# A nanobody against an ATPase domain, side chain by side chain

A histidine sits among aspartates on a helix of the ATP-binding region ATPase domain protein from Desulfovibrionaceae, offering a ring to pack against and nitrogens for hydrogen bonding. Around it, this target presents a mix of charged and nonpolar surface.

Target sequence: MIRKVFETISLPGDSRRLAKDVVEYLGGHLSDPDALHDLDIILTEACANVCRHAYGGAAGRLQVRLTVNTGRYVELEIVDWGKGFAADARFENPGPDSEGGRGLYIMRMLSSDCQVHRRNGENVVFIHKDIGRARWKS

Starting nanobody: EVQLVESGGGLVQPGGSLTLSCAASGFTVSDSLMAWYRQAPGKKRELVAYIYINGYRRYMKSVKGRFTISRDNAKNSVYLQMNSLRAEDTAVYYCAAYDYASDMLYWGQGTLVTVSS

The predicted pose of the binder on its target:
């Protein structure tokens, strides 16, 4: 099991570069362009949410915590330390039929599981994506 | 008001073909991620295919090479061409749209596809 952390500041250019870096790293493990495209969309939306909502328009820390279980799945945690998400309990763990908000619909659409947590002063968007064994580089 | 209306479902023999259509109103399909889902009896709804705003197409493993998603911007419609149909493709097929302008996910009512001898 591989664990890796990517970090930047929550500015649009920096966050897009971080998303590209994560997808590029995963391109070394996955032979599935569809899975990489799904993950690129997920990362783009999750990072854009941090830029738009976490720090009230200011820049702050943005981390992506990657877990790779080779042959089985990829997990992402998109982490910020802002106060913008903490004031809106509607998004803490929205149900699958939630009416909208913050790009969570598209992240849920393209993943196997998507959860929102607040823990230890962190706001975390958790993504789990099953990747079939045949979709991994040897 | 947003609407997605599926059509083209029906009974077909194994190896046959169907074209599903999804007519959209209340938003623009070319500005949205458009998708087809399906749900077989007793199973979870699963993503079959999507077409992204830039035209990138993605398919689930079991349908790749047999199904083709497409869109027609002039008709504001999305299609699923299903070839070489198998019994396991039997399901209710749903059109879905993630509309970036509204940040909303919309669903159609579904169209039944039955693959049987």
């Amino acid at each position: 099991m591989i664990r890796k952390v990517f970090e930047t500041i929550s500015l649009p250019g920096d966050s897009r570069r971080l998303a590209k870096d994560v997808v590029e790293y995963l391109g070394g493990h996955l032979s599935d362009p569809d899975a990489l495209h799904d993950l690129d969309i997920i990362l783009t939306e999750a990072c854009a949410n941090v830029c738009r909502h976490a720090y009230g328009g200011a820049a702050g820390r943005l981390q992506v915590r990657l877990t790779v279980n080779t042959g089985r799945y990829v997990e992402l945690e998109i982490v910020d330390w802002g106060k913008g998400f903490a004031a809106d309990a509607r998004f803490e763990n929205p149900g699958p039929d939630s009416e909208g908000g913050r790009g969570l619909y598209i992240m849920r659409m393209l993943s196997s599981d998507c959860q929102v947590h607040r823990r230890n002063g962190e706001n975390v968007v958790f993504i789990h994506k099953d990747i079939g064994r045949a979709r991994w580089k040897s | 008001e947003v609407q997605l209306v599926e059509s083209g479902g029906g009974l077909v023999q194994p190896g046959g073909s169907l074209t599903l259509s999804c007519a959209a109103s209340g938003f623009t399909v070319s500005d949205s991620l458009m998708a087809w889902y399906r749900q077989a009896p007793g199973k979870k709804r699963e993503l079959v295919a999507y077409i992204y705003i830039n035209g990138y197409r993605r398919y689930m493993k079991s349908v790749k090479g047999r199904f083709t998603i497409s869109r027609d911007n002039a008709k504001n419609s999305v299609y699923l061409q299903m070839n070489s149909l198998r019994a396991e493709d039997t399901a209710v097929y749903y059109c879905a749209a993630y509309d970036y302008a509204s940040d909303m996910l919309y669903w159609g009512q579904g169209t039944l596809v039955t693959v049987s001898s």

Every verdict on binding here comes from scoring the interface of a predicted structure, so neither structures nor outcomes are measured. Numbering runs sequentially along each chain rather than following an antibody scheme. Each variant makes substitutions in the working design, the best nanobody so far.

## The CDR2 and CDR3 loops

At the start, the binder's CDR2 loop lies against target Asp34, His37 and Asp38, while CDR3 reaches target Glu45, Tyr105 and Ile106.

What happens on changing tyrosine 56 to alanine and tyrosine 100 to arginine?

Result: The pair is predicted to impair binding. Binder Tyr56 normally hydrogen-bonds to target Asp34 and the Pro33 backbone, while binder Tyr100 rests on target Glu45 and Ile106. The variant has no reliable pose, and losing either ring could be responsible.

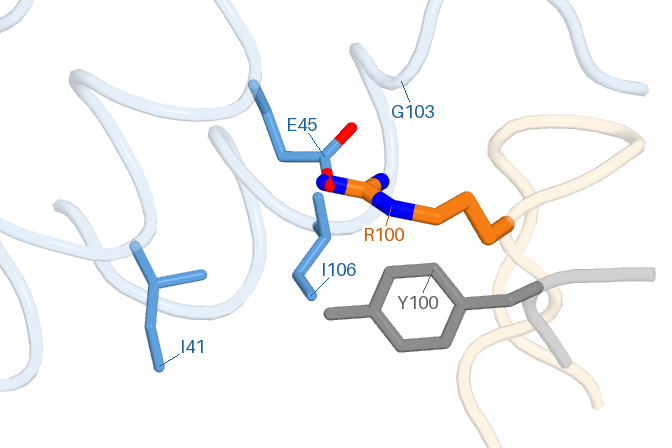
Tyrosine 100 to arginine on the earlier pose, with the old side chain gray, the new one orange, and target Ile41, Glu45, Gly103 and Ile106 blue. Here and below, any dashes link polar atoms that lie close in one sampled model; the text counts only contacts that most of the models share.

What about arginine 57 to lysine with methionine 104 to alanine?

Result: This is also predicted to impair binding. Binder Arg57 only grazes target Asp34, as binder Met104 does target Gly100 and Tyr105. Such light contacts do not explain why the pose becomes uncertain.

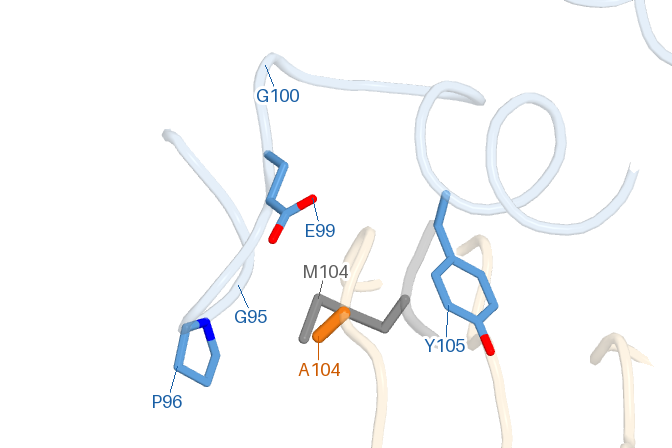
Methionine 104 to alanine, near target Pro96, Gly100 and Tyr105.

How does tyrosine 52 to histidine fare alongside arginine 58 to lysine?

Result: Impaired binding is predicted. Binder Tyr52 lies against target His37 and Ile41, and binder Arg58 forms a salt bridge with target Asp38. Shorter side chains might reach these partners less well, but there is no dependable pose to check.

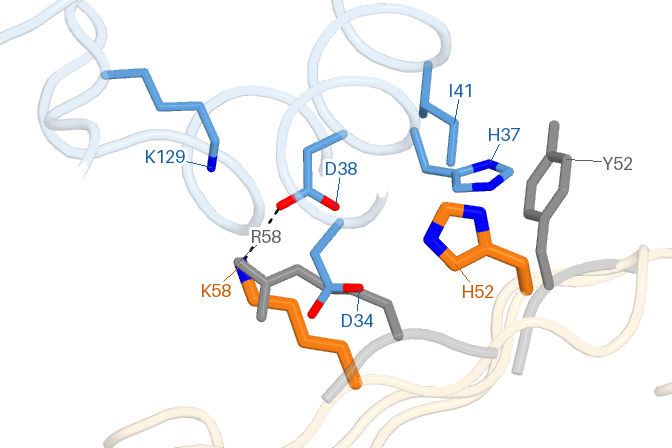
Tyrosine 52 to histidine and arginine 58 to lysine, with target Asp34, His37, Asp38 and Ile41.

And if arginine 58 to lysine comes with asparagine 54 to leucine?

Result: Again the substitutions are predicted to impair binding. Binder Asn54 only brushes target His37, and the variant cannot be placed confidently. Suspicion falls on the recurring lysine, though neither pairing isolates it.

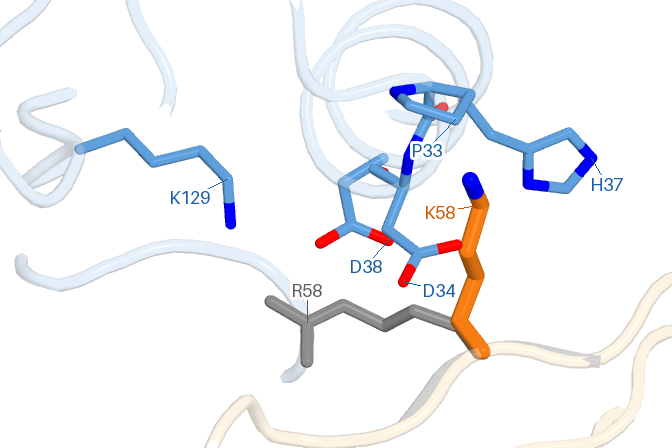
Arginine 58 to lysine on the earlier pose, near target Asp34, Asp38 and Lys129.

What does methionine 104 to alanine do alone?

Result: It is enough to impair predicted binding. With so little target contact to lose, binder Met104 may instead support the shape of CDR3, an inference the uncertain pose cannot confirm.

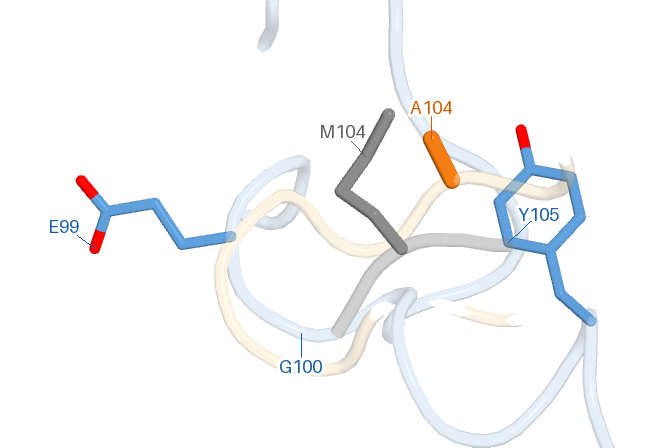
Methionine 104 to alanine, beside target Glu99, Gly100 and Tyr105.

What follows from tyrosine 56 to histidine plus arginine 58 to histidine?

Result: Together they are predicted to impair binding. The original side chains engage target Asp34 and Asp38, and no clear pose emerges without them. Histidine is shorter than both and mostly neutral, so it probably serves these carboxylates poorly.

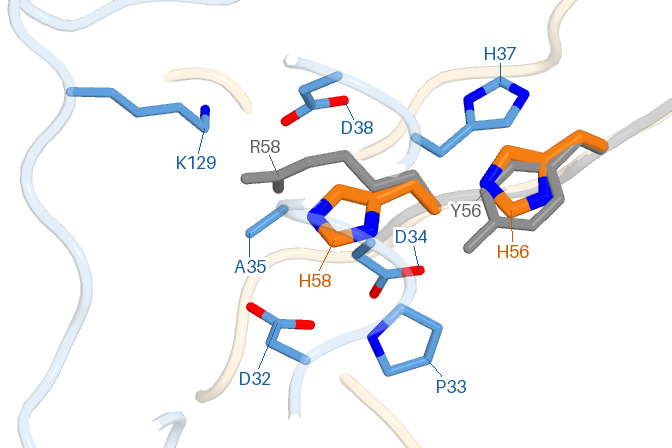
Tyrosine 56 and arginine 58 each to histidine on the earlier pose, with target Asp34, His37 and Asp38.

How about asparagine 54 to aspartate and tyrosine 100 to phenylalanine?

Result: This variant is predicted to improve binding and becomes the working design. Binder Asp54 still only skims target His37. Binder Phe100 stays on target Glu45 but leaves Ile106, and binder Leu105 loses target Met109. The contacts do not account for the gain.

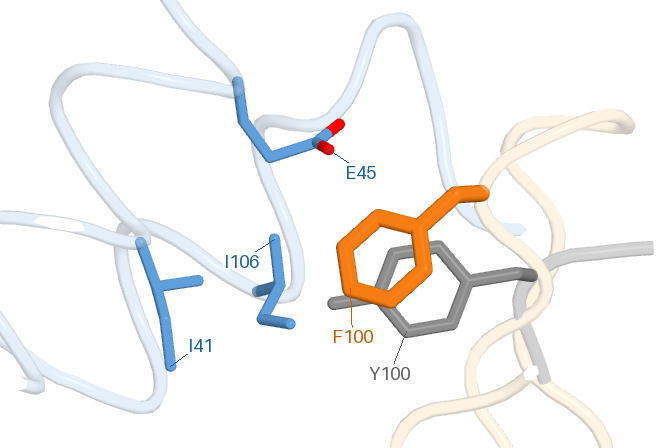
Tyrosine 100 to phenylalanine, with target Ile41, Glu45 and Ile106.

## Along the target helix, from Asp40 to Arg52

What comes of tyrosine 98 to glutamate with aspartate 103 to glutamine?

Result: Predicted binding improves, and both substitutions carry forward. Binder Asp103 hydrogen-bonds to the backbone of target Arg102 and Gly103, but sits near the like charge of Glu45. Neutral Gln103 instead meets target Ala48 and hydrogen-bonds to Arg52. That may outweigh the apparent cost at binder position 98, where glutamate gives up tyrosine's hydrogen bond to target Glu45 and brings its own negative charge close.

The pose also shifts: binder Tyr37 moves from target Met109 to Tyr105, and binder Tyr52 gains a hydrogen bond to target Asp40. Neither substitution can take sole credit.

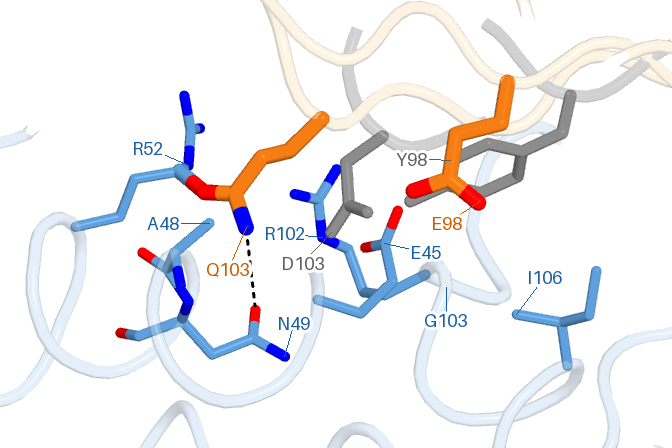
Tyrosine 98 to glutamate and aspartate 103 to glutamine, with target Glu45, Ala48, Arg52 and Arg102.

What is the effect of leucine 33 to valine and aspartate 54 to threonine?

Result: They are predicted to impair binding severely. In the working design, binder Leu33 now touches target Ile41, and binder Asp54 hydrogen-bonds to target His37. Valine may fall short, or threonine may lose the bond; the variant's placement is too uncertain to tell.

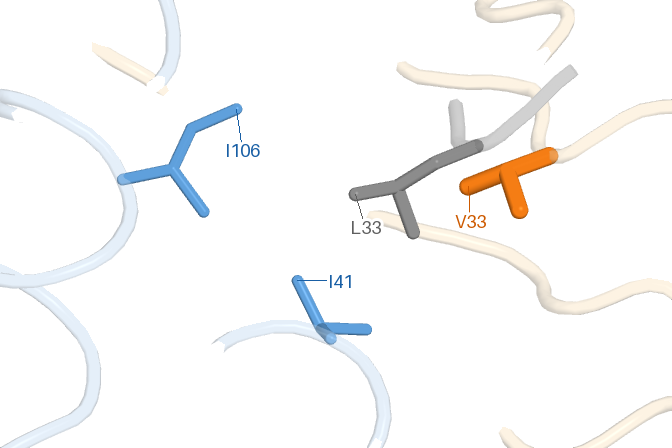
Leucine 33 to valine, near target Ile41 and Ile106.

Where does tyrosine 52 to histidine lead when paired with serine 102 to aspartate?

Result: The combination is predicted to improve binding, and both are kept. Binder His52 preserves the packing against target His37 and Ile41 and the hydrogen bond to Asp40. Binder Asp102, like the serine, scarcely reaches target Arg52, though longer-range attraction could help. Histidine 52 is at least tolerated in this pose.

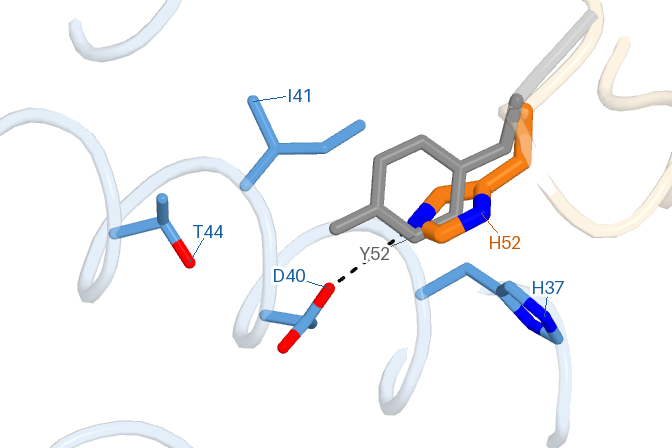
Tyrosine 52 to histidine, among target His37, Asp40, Ile41 and Thr44.

## Around target Asp34 and Asp38

What happens with aspartate 54 to proline and arginine 58 to glycine?

Result: A large impairment of binding is predicted. Binder Arg58 now bridges to both target Asp34 and Asp38, which glycine cannot do, and proline cannot supply the hydrogen bond to target His37. Both could also distort CDR2, and no trustworthy pose results.

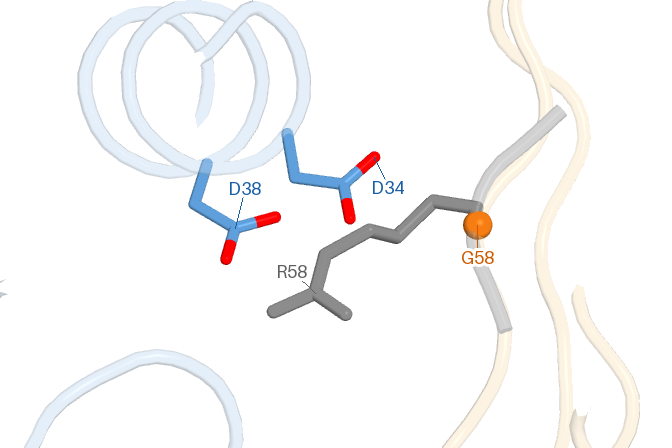
Arginine 58 to glycine on the earlier pose, opposite target Asp34 and Asp38.

How do tyrosine 56 to leucine and leucine 105 to isoleucine compare with the working design?

Result: They are predicted to impair binding sharply. Binder Tyr56 covers target Pro33, Asp34 and His37 and hydrogen-bonds to Asp34, whereas binder Leu105 makes only glancing contacts. The tyrosine seems the likelier loss, though the pose is unresolved and neither change is isolated.

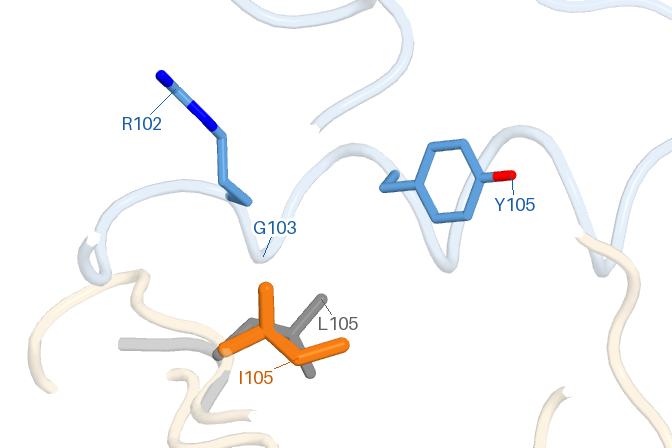
Leucine 105 to isoleucine on the earlier pose, near target Arg102, Gly103 and Tyr105.

What about arginine 58 to glycine with glutamate 98 to serine?

Result: Predicted binding is greatly impaired. Serine removes a like charge beside target Glu45, but glycine removes the salt bridges to target Asp34 and Asp38. No convincing pose remains, and any relief is plausibly outweighed.

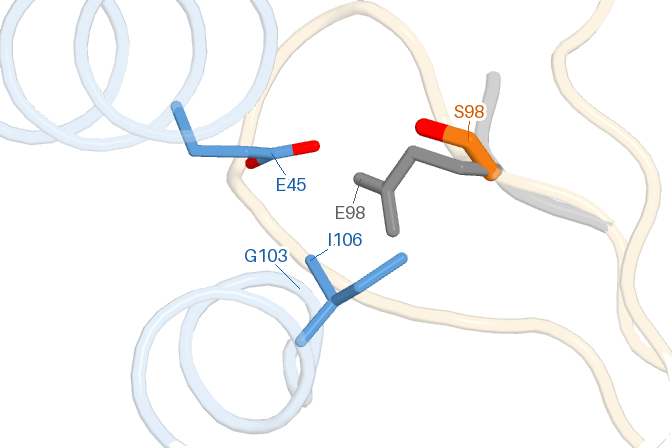
Glutamate 98 to serine on the earlier pose, with target Glu45, Gly103 and Ile106.

What does arginine 58 to lysine do by itself?

Result: It is predicted to impair binding. Lysine keeps the salt bridge to target Asp38 but loses the one to Asp34, and new CDR3 contacts with target Ser15 and Arg16 do not compensate. Arginine's broad guanidinium group seems better suited to spanning both carboxylates.

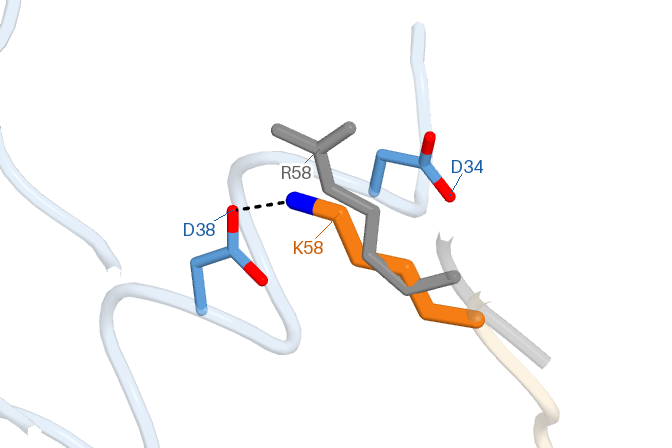
Arginine 58 to lysine, facing target Asp34 and Asp38.

## From target Glu45 back to the aspartates

How does leucine 105 to tryptophan fare?

Result: This substitution is predicted to improve binding and joins the working design. Where leucine hardly meets the target, binder Trp105 lies against target Glu45, Arg102 and Ile106 and hydrogen-bonds to Glu45. Its indole offers both a wide nonpolar face and an NH donor, which likely suits this mixed surface. Binder Phe100 and Trp107 also gain contact with target Arg16 and Pro96, respectively.

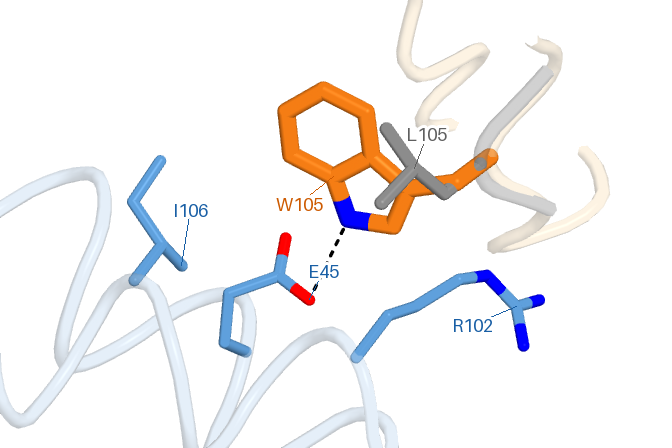
Leucine 105 to tryptophan, with the old binder laid onto the new pose beside target Glu45, Arg102 and Ile106.

What follows from tyrosine 56 to phenylalanine and phenylalanine 100 to asparagine?

Result: The prediction is strongly impaired binding. Binder Phe56 keeps the ring packing but, lacking a hydroxyl, loses hydrogen bonding to target Asp34. Binder Asn100 has no stable contact where phenylalanine meets target Arg16 and Thr44, and binder Gln103 and Trp105 lose some packing too. Either substitution could contribute.

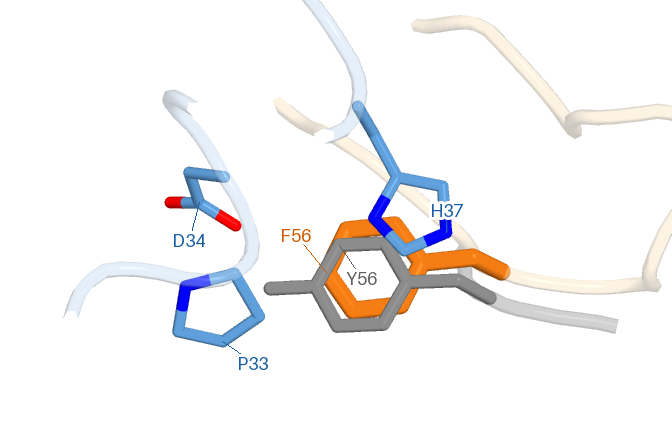
Tyrosine 56 to phenylalanine, against target Pro33, Asp34 and His37.

And arginine 58 to glutamate?

Result: Reversing the charge is predicted to impair binding heavily. An acid replaces the salt-bridge partner of target Asp34 and Asp38, and the pose becomes unreliable. Repulsion is the likely cause, despite the nearby positive charge of target Lys129.

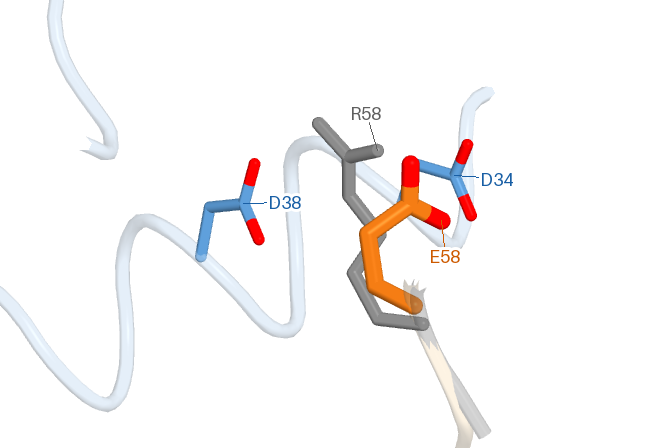
Arginine 58 to glutamate on the earlier pose, with target Asp34 and Asp38.

## The whole interface

The best design is the variant that introduces Trp105, and its predicted binding is far better than the start's. It also carries His52, Asp54, Glu98, Phe100, Asp102 and Gln103.

Final sequence: EVQLVESGGGLVQPGGSLTLSCAASGFTVSDSLMAWYRQAPGKKRELVAYIHIDGYRRYMKSVKGRFTISRDNAKNSVYLQMNSLRAEDTAVYYCAAEDFADQMWYWGQGTLVTVSS

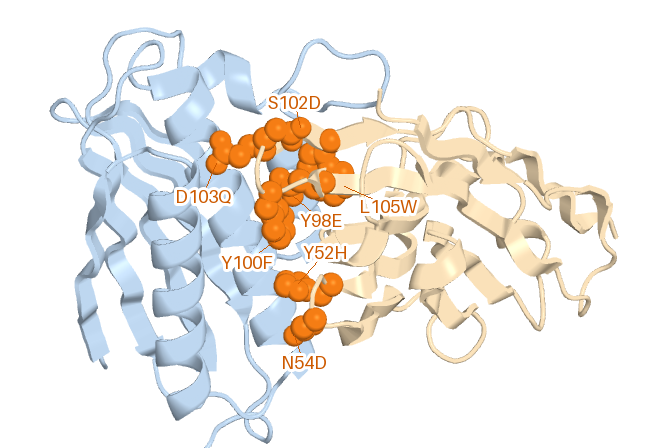
The final complex, with the target pale blue, the binder pale orange and side chains that differ from the start as orange spheres.

In CDR2, the predictions favor arginine at 58 to span target Asp34 and Asp38, and tyrosine at 56 to combine packing with hydrogen bonding to Asp34. Binder Leu33, Tyr50, His52 and Asp54 surround target His37 and Ile41 with nonpolar surface and hydrogen-bonding groups.

In CDR3, they favor a large aromatic donor at 105, facing target Glu45 and Ile106. A neutral, polar glutamine at 103 near target Arg52 and a phenyl ring at 100 also fit, although their support comes from paired substitutions. Binder Glu98 remains beside a like charge and may simply be tolerated.

The predictions argue against an acid or even lysine at binder position 58, and against trimming Met104 to alanine despite its sparse contacts. Replacing Tyr56 also looks risky, since every pairing that does so impairs predicted binding.